The starting design is a 75-residue helical minibinder that lays its second and third helices against a TetR family transcriptional regulator from Dietzia. All structures and binding effects described here are computed, and none has been measured.

Target sequence: MAILGLLVDDLLSEPLTTAGRLDRLFADVAATAAAAPVYFASLTGELERELAVPAVSAARTEQLTSTLVRLLTPGVAAGEVREDLPLRFLAQMVGSTYISVIRYWRESPDYDITLNSARASHFLTGALAPGTG

Starting design: MSEEERERERARERAAREFREAYEEAKRRAGDDERALSFLRHARAFYDEFLPNGGDPTILNRLTRHIRNGRYHDA

Predicted complex (target, then binder):
Amino acid sequence: MAILGLLVDDLLSEPLTTAGRLDRLFADVAATAAAAPVYFASLTGELERELAVPAVSAARTEQLTSTLVRLLTPGVAAGEVREDLPLRFLAQMVGSTYISVIRYWRESPDYDITLNSARASHFLTGALAPGTG
Amino acid sequence: MSEEERERERARERAAREFREAYEEAKRRAGDDERALSFLRHARAFYDEFLPNGGDPTILNRLTRHIRNGRYHDA
């Protein structure tokens, strides 16, 4: 989680759109899985097992949601993020998608994490866009 | 070898050197702190896999910053 916070800090320091920040967030998943697949599978498997523990899950989920609220906040001011749904709900959907891509990659040797990370970013960009609600 | 390939290799070498420095300093700082030592074992496992795989040095540099930050309680 702290490493994700550092990534989000870097992305917020760059002149990116919401779509650009989502692309980079999910590209980091693919790049990490490529660079250290055994480590990444072990770490994220351990974290997912911790999320099955309610007390731990609440704290970890809140930390993830808060980090992703930070990621999305500039897009609200820029008119890039829909305002008909609570920002925390949108951040939770981004977080759930982030976790799911990693889980599917861990569970399937045939899962193309590069392709599906890009698909996830594109899907979320469309889901977050204002005006089609 | 292309210029892009040479620059990527130099960036990986710099990232590897910076990680090793941060890791050794953090190990000295950790002493008997089991949480710090546990985090550093995981960081080393990542590094050992990253190096032969030719990974993106940006990822390793981010880990190095985290180690130097010393904020193991959030990881």

From binder helix 2, His42 packs against target Tyr39, and Phe46 against target Ala36 and Tyr39. Binder Glu49 lies along target Ala36, Pro37 and Val38 and hydrogen-bonds to the backbone of Val38 and Tyr39, while binder Asn53 hydrogen-bonds to the backbone of target Ala35. From helix 3, Ile59 rests on target Ala31, and Arg62 and His66 meet a nonpolar patch around target Ile3 and Leu6. Binder Arg62 and Arg65 form salt bridges with target Asp28 and Asp10, respectively. Each candidate is made from, and compared with, the best design so far, called the baseline. Substitutions always refer to the binder.

F50W, in helix 2, is predicted to be tolerated, ranking about level with the starting design. Phenylalanine only grazes target Ala35, and the larger tryptophan ring does no more. The baseline is unchanged.

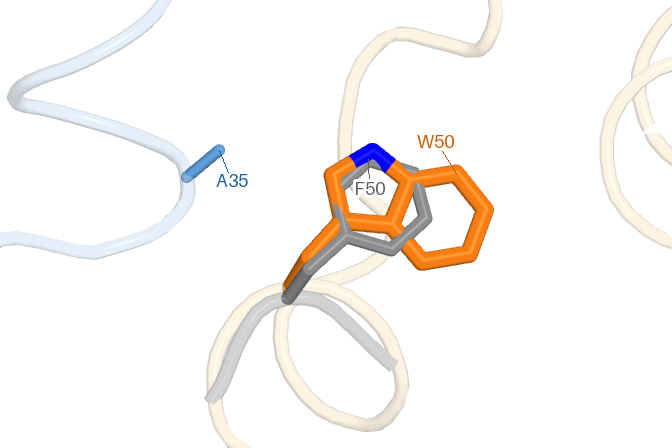
F50W beside target Ala35, with the old side chain in gray, the new one in orange and target residues in blue. These views use one predicted model apiece and draw its polar contacts as dashes; a bond that most other predictions lack is treated as absent in the text.

With R20E/F50W/G54K/A75V, the modelled interface improves. Trp50 now packs against target Ala35, which Phe50 merely brushed. Position 20 in helix 1 and position 54 in a loop have no steady target contact before or after, and the terminal Val75 loses the faint contacts that alanine made with target Ala2 and Arg60. The added packing is a plausible contributor, but F50W alone changed little, so no single substitution can be credited. All four enter the baseline.

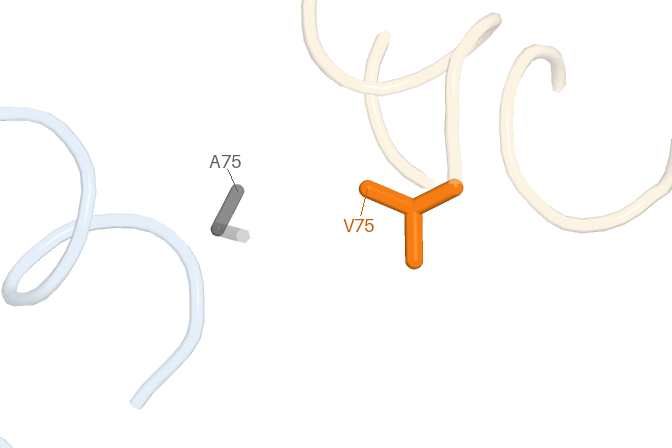
A75V, with the old binder superimposed on the new pose and no target residue near enough to draw.

E20R/A45P/R62I/V75A is predicted to be severely damaging. In the baseline, Ala45 packs against target Tyr39, and Arg62 lies on target Leu7 and Asp10 while pairing with Asp28; positions 20 and 75 make no steady contact. The candidate cannot be placed reliably on the target. Proline may distort helix 2, and isoleucine cannot form a salt bridge, but these effects are not separable here. The baseline stands.

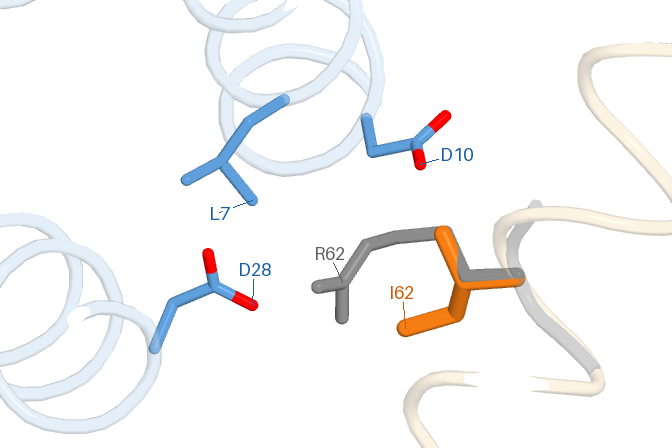
R62I superimposed on the baseline pose, with target Leu7, Asp10 and Asp28.

The reversion W50F is predicted to bind more weakly. Both rings pack against target Ala35 in this background, so the contacts alone do not explain the difference, although the broader indole may cover that small nonpolar residue better. Trp50 is kept, and its value appears to depend on the accompanying substitutions, since it offered no clear gain in the starting design.

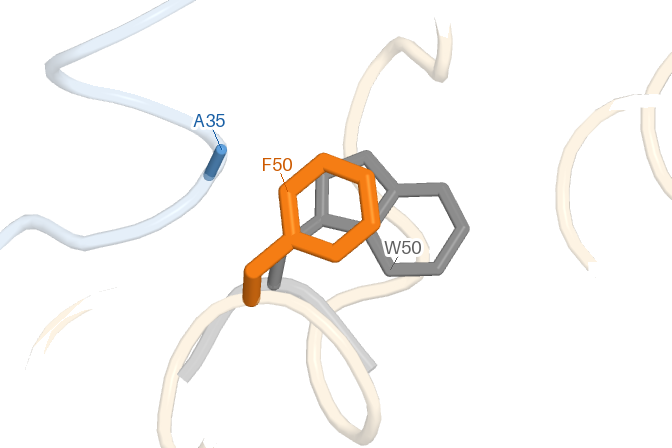
W50F next to target Ala35.

On introducing E49K in helix 2, the modelled interface deteriorates sharply. Glutamate packs along target Ala36, Pro37 and Val38 and hydrogen-bonds to the backbone of Val38 and Tyr39, whereas the lysine candidate has no dependable binding arrangement. These target residues begin a helix, where exposed backbone NH groups suit a negatively charged acceptor. Lysine, a positively charged donor, presumably cannot fill that role, and Glu49 stays.

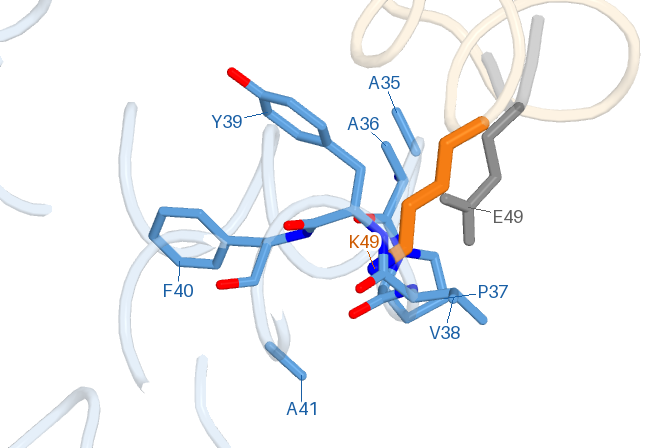
E49K overlaid on the baseline pose, with target residues Ala35 through Ala41.

E24R/A30P/W50F/R62I is predicted to bind far more weakly, and the model settles on no trustworthy placement. Glu24 and Ala30, both in helix 1, have no steady target contact in the baseline, though a proline could disturb the fold. The candidate also gives up the tryptophan on target Ala35 and the arginine paired with target Asp28. Any of these changes may contribute, and none is adopted.

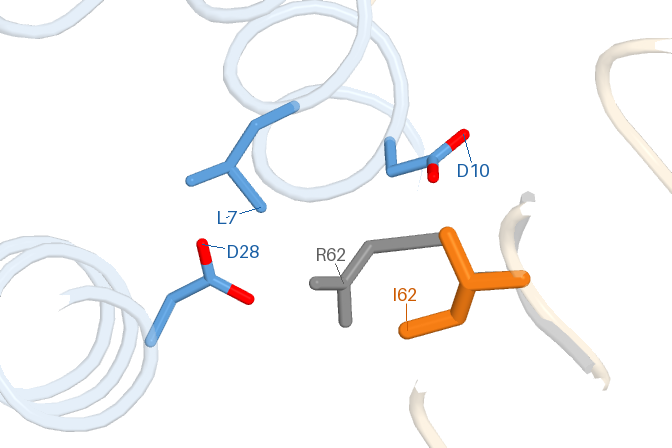
R62I mapped onto the baseline pose near target Leu7, Asp10 and Asp28.

E49H is predicted to be strongly damaging. The glutamate's packing and its hydrogen bonds to the backbone of target Val38 and Tyr39 give way to an uncertain pose. Histidine is usually neutral, so the charge reversal of E49K seems insufficient to explain the sensitivity of this position. The site more likely needs the reach and acceptor geometry of the carboxylate, which the baseline retains.

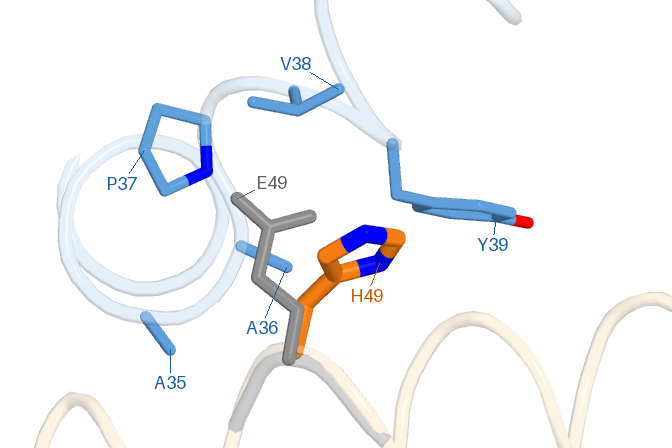
E49H placed on the baseline pose beside target Ala35 through Tyr39.

A45I, in helix 2, is predicted to be advantageous. Alanine and isoleucine both pack against target Tyr39, so the partner is unchanged. The larger hydrophobic side chain probably buries more of the aromatic ring, alongside binder His42 and Phe46. Ile45 is carried forward.

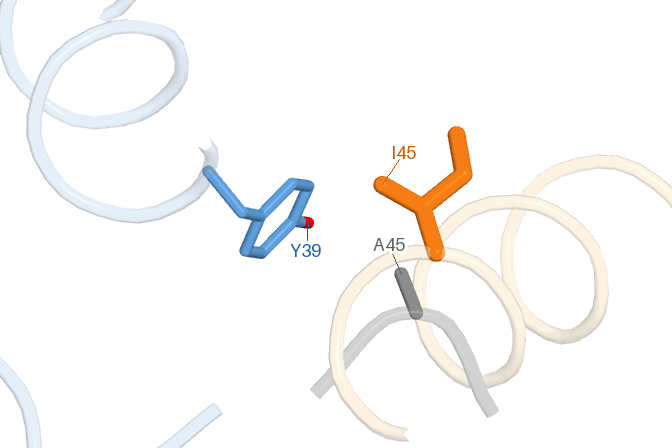
A45I against target Tyr39.

The modelled interface improves with H66S in helix 3. In the baseline, histidine only skims target Leu6; serine lightly touches both Ile3 and Leu6. Meanwhile, binder Arg62 gains packing against target Ile3. The benefit may therefore be indirect, with the smaller residue letting its neighbor settle onto the nonpolar patch. Ser66 joins the baseline.

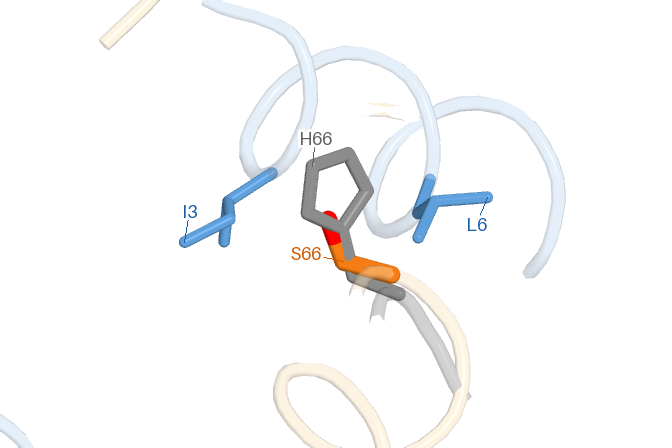
H66S near target Ile3 and Leu6.

D56I, in the loop before helix 3, is predicted to be highly damaging. Aspartate has just a glancing contact with target Ala31, yet the isoleucine candidate cannot be positioned with confidence. So faint a contact does not account for the loss. Aspartate often caps the start of a helix, and one possibility is that it organizes the binder in this way. Asp56 is retained.

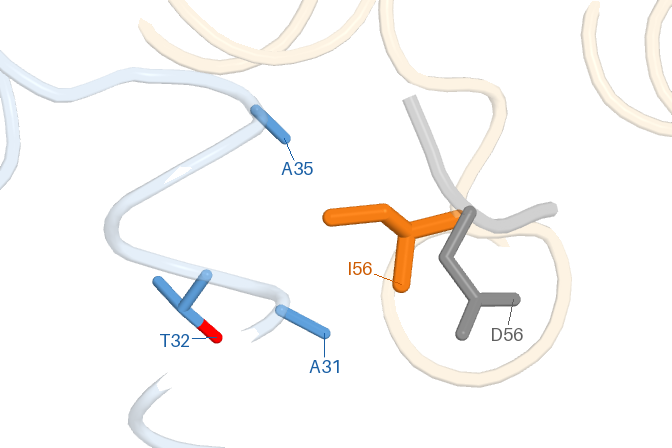
D56I superimposed on the baseline pose, with target Ala31, Thr32 and Ala35.

R62I on its own is predicted to bind more weakly. Arginine packs against target Ile3, Leu6 and Leu7 and forms a salt bridge with Asp28, while isoleucine makes only marginal contact with Leu7, Asp10 and Asp28. A hydrophobic residue might seem suited to this patch, but arginine apparently serves both needs, with a long aliphatic stem for packing and a charged tip for the aspartate. The baseline keeps Arg62.

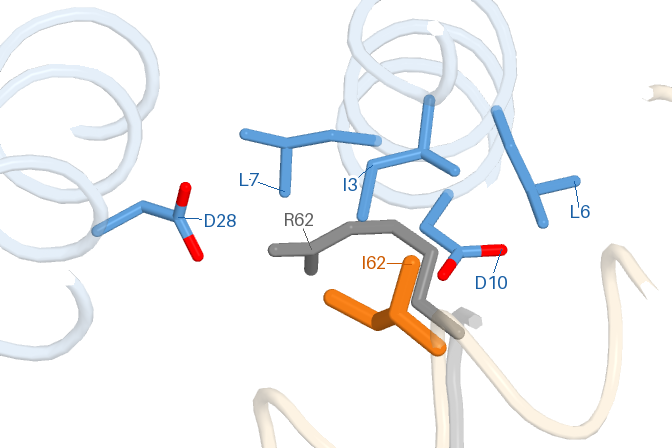
R62I among target Ile3, Leu6, Leu7, Asp10 and Asp28.

For E3R/I45A/R62I/S66H, the modelled interface deteriorates greatly. Binder position 3, in helix 1, has no steady target contact with either residue. Ala45 still meets target Tyr39, and His66 packs against target Ala2 and Leu6, but Ile62 loses the salt bridge to Asp28 and only brushes the nonpolar patch. The result is consistent with the combined cost of undoing two favorable substitutions and removing Arg62, though their shares are unknown. The candidate is set aside.

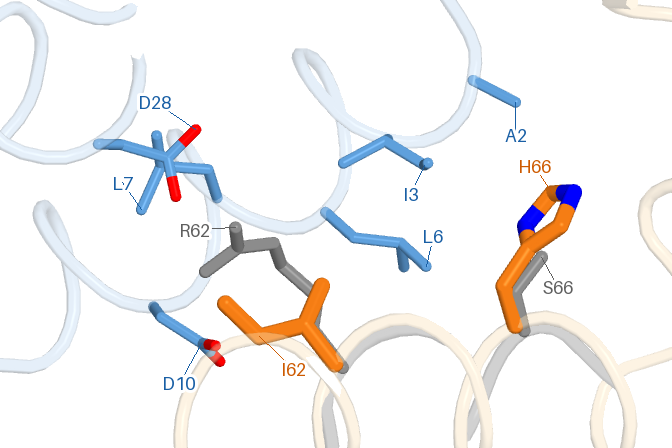
R62I and S66H with target Ala2, Ile3, Leu6, Leu7, Asp10 and Asp28.

A36V is predicted to be tolerated, with no clear gain or loss. This binder position lies in helix 2, but neither alanine nor valine makes steady contact with the target, so the extra bulk probably has nothing there to pack against. The baseline remains as it was.

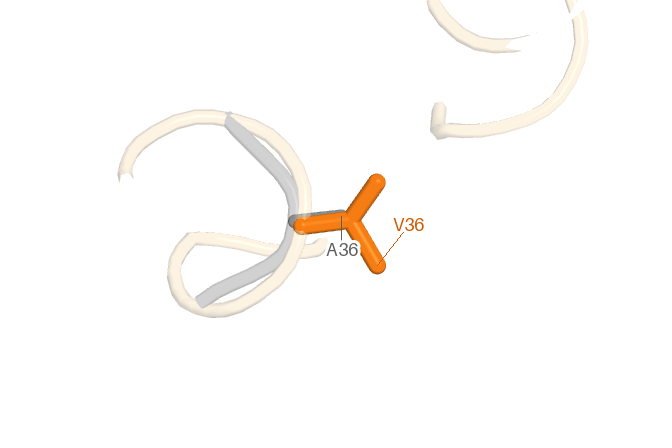
A36V in the binder, with no target residue close enough to show.

T58R, in helix 3, leaves predicted binding about the same. Threonine has no steady target contact, and arginine brings its positive charge close to target Arg24. Any repulsion appears small, perhaps because flexible surface side chains can move apart. The substitution is not carried forward.

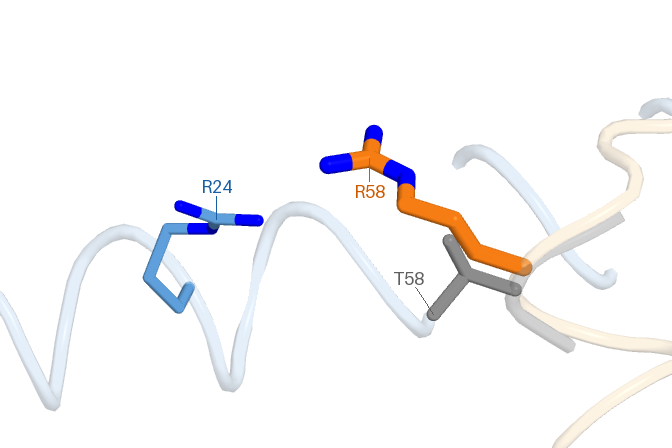
T58R near target Arg24.

With E24A, the modelled interface is essentially unchanged. Neither side chain at this helix 1 position engages the target steadily, which suggests that its charge matters little to the complex. Binder Glu24 is left in place.

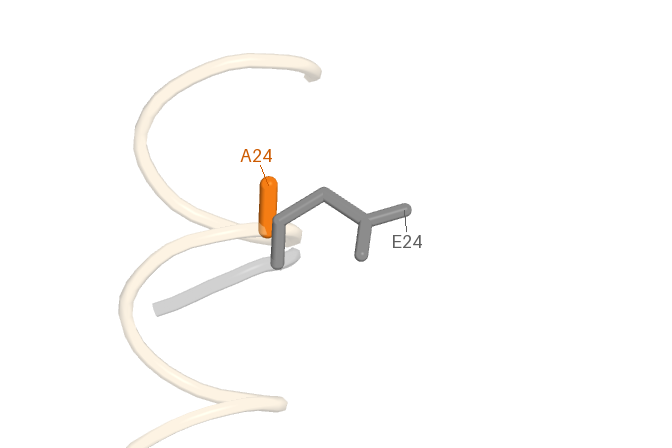
E24A, with no target residue within drawing range.

I45Q/E49N/R65K/R71K is predicted to bind much more weakly, and no reliable complex emerges. In the baseline, Ile45 covers target Tyr39, Glu49 binds the backbone of target Val38 and Tyr39, and Arg65 and the loop residue Arg71 pair with target Asp10 and Asp9, respectively. The lysines preserve charge, but glutamine is polar and asparagine is shorter than glutamate and neutral. Earlier results make E49N a likely contributor, although it is not isolated here. The baseline holds.

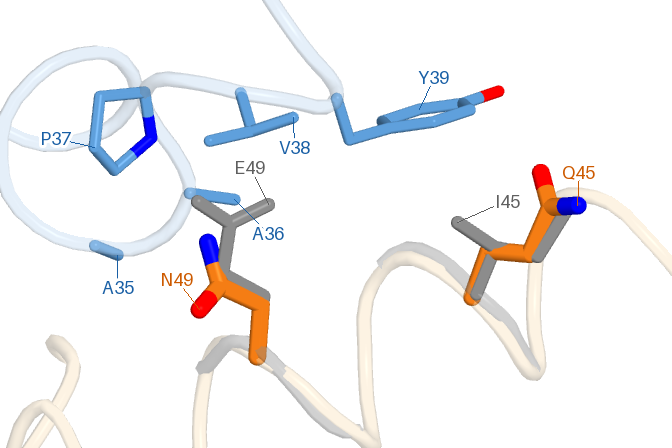
E49N and I45Q overlaid on the baseline pose, with target Ala35 through Tyr39.

The best design overall carries R20E/A45I/F50W/G54K/H66S/A75V. It ranks far above the starting design, and its interface is predicted with confidence.

Final design: MSEEERERERARERAAREFEEAYEEAKRRAGDDERALSFLRHARIFYDEWLPNKGDPTILNRLTRSIRNGRYHDV

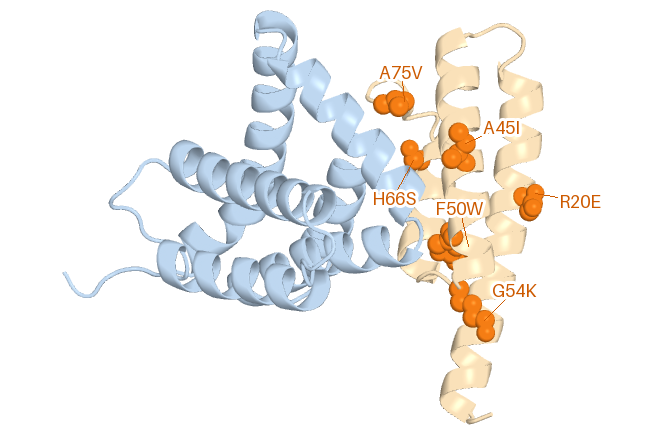
The whole final complex, with the target in pale blue, the binder in pale orange and side chains that differ from the start as orange spheres.

For this target, the predictions favor a glutamate at binder position 49 to meet the backbone of target Val38 and Tyr39, flanked by substantial hydrophobic side chains: isoleucine at 45 against Tyr39 and, in the improved background, tryptophan at 50 against Ala35. On helix 3, they favor arginine at 62, spanning the target's Ile3, Leu6 and Leu7 patch and Asp28, with a small serine nearby at 66. Aspartate is preferred to isoleucine at 56 despite its slight contact. Binder His42, Phe46, Asn53, Ile59, Arg65 and Arg71 complete the modelled interface, but none was varied alone. The predictions argue against lysine or histidine at 49 and against trading Arg62 for a shorter hydrophobic residue, and helix prolines appear only in poorly ranked combinations. The substitutions tried singly at binder positions 24, 36 and 58 make little predicted difference.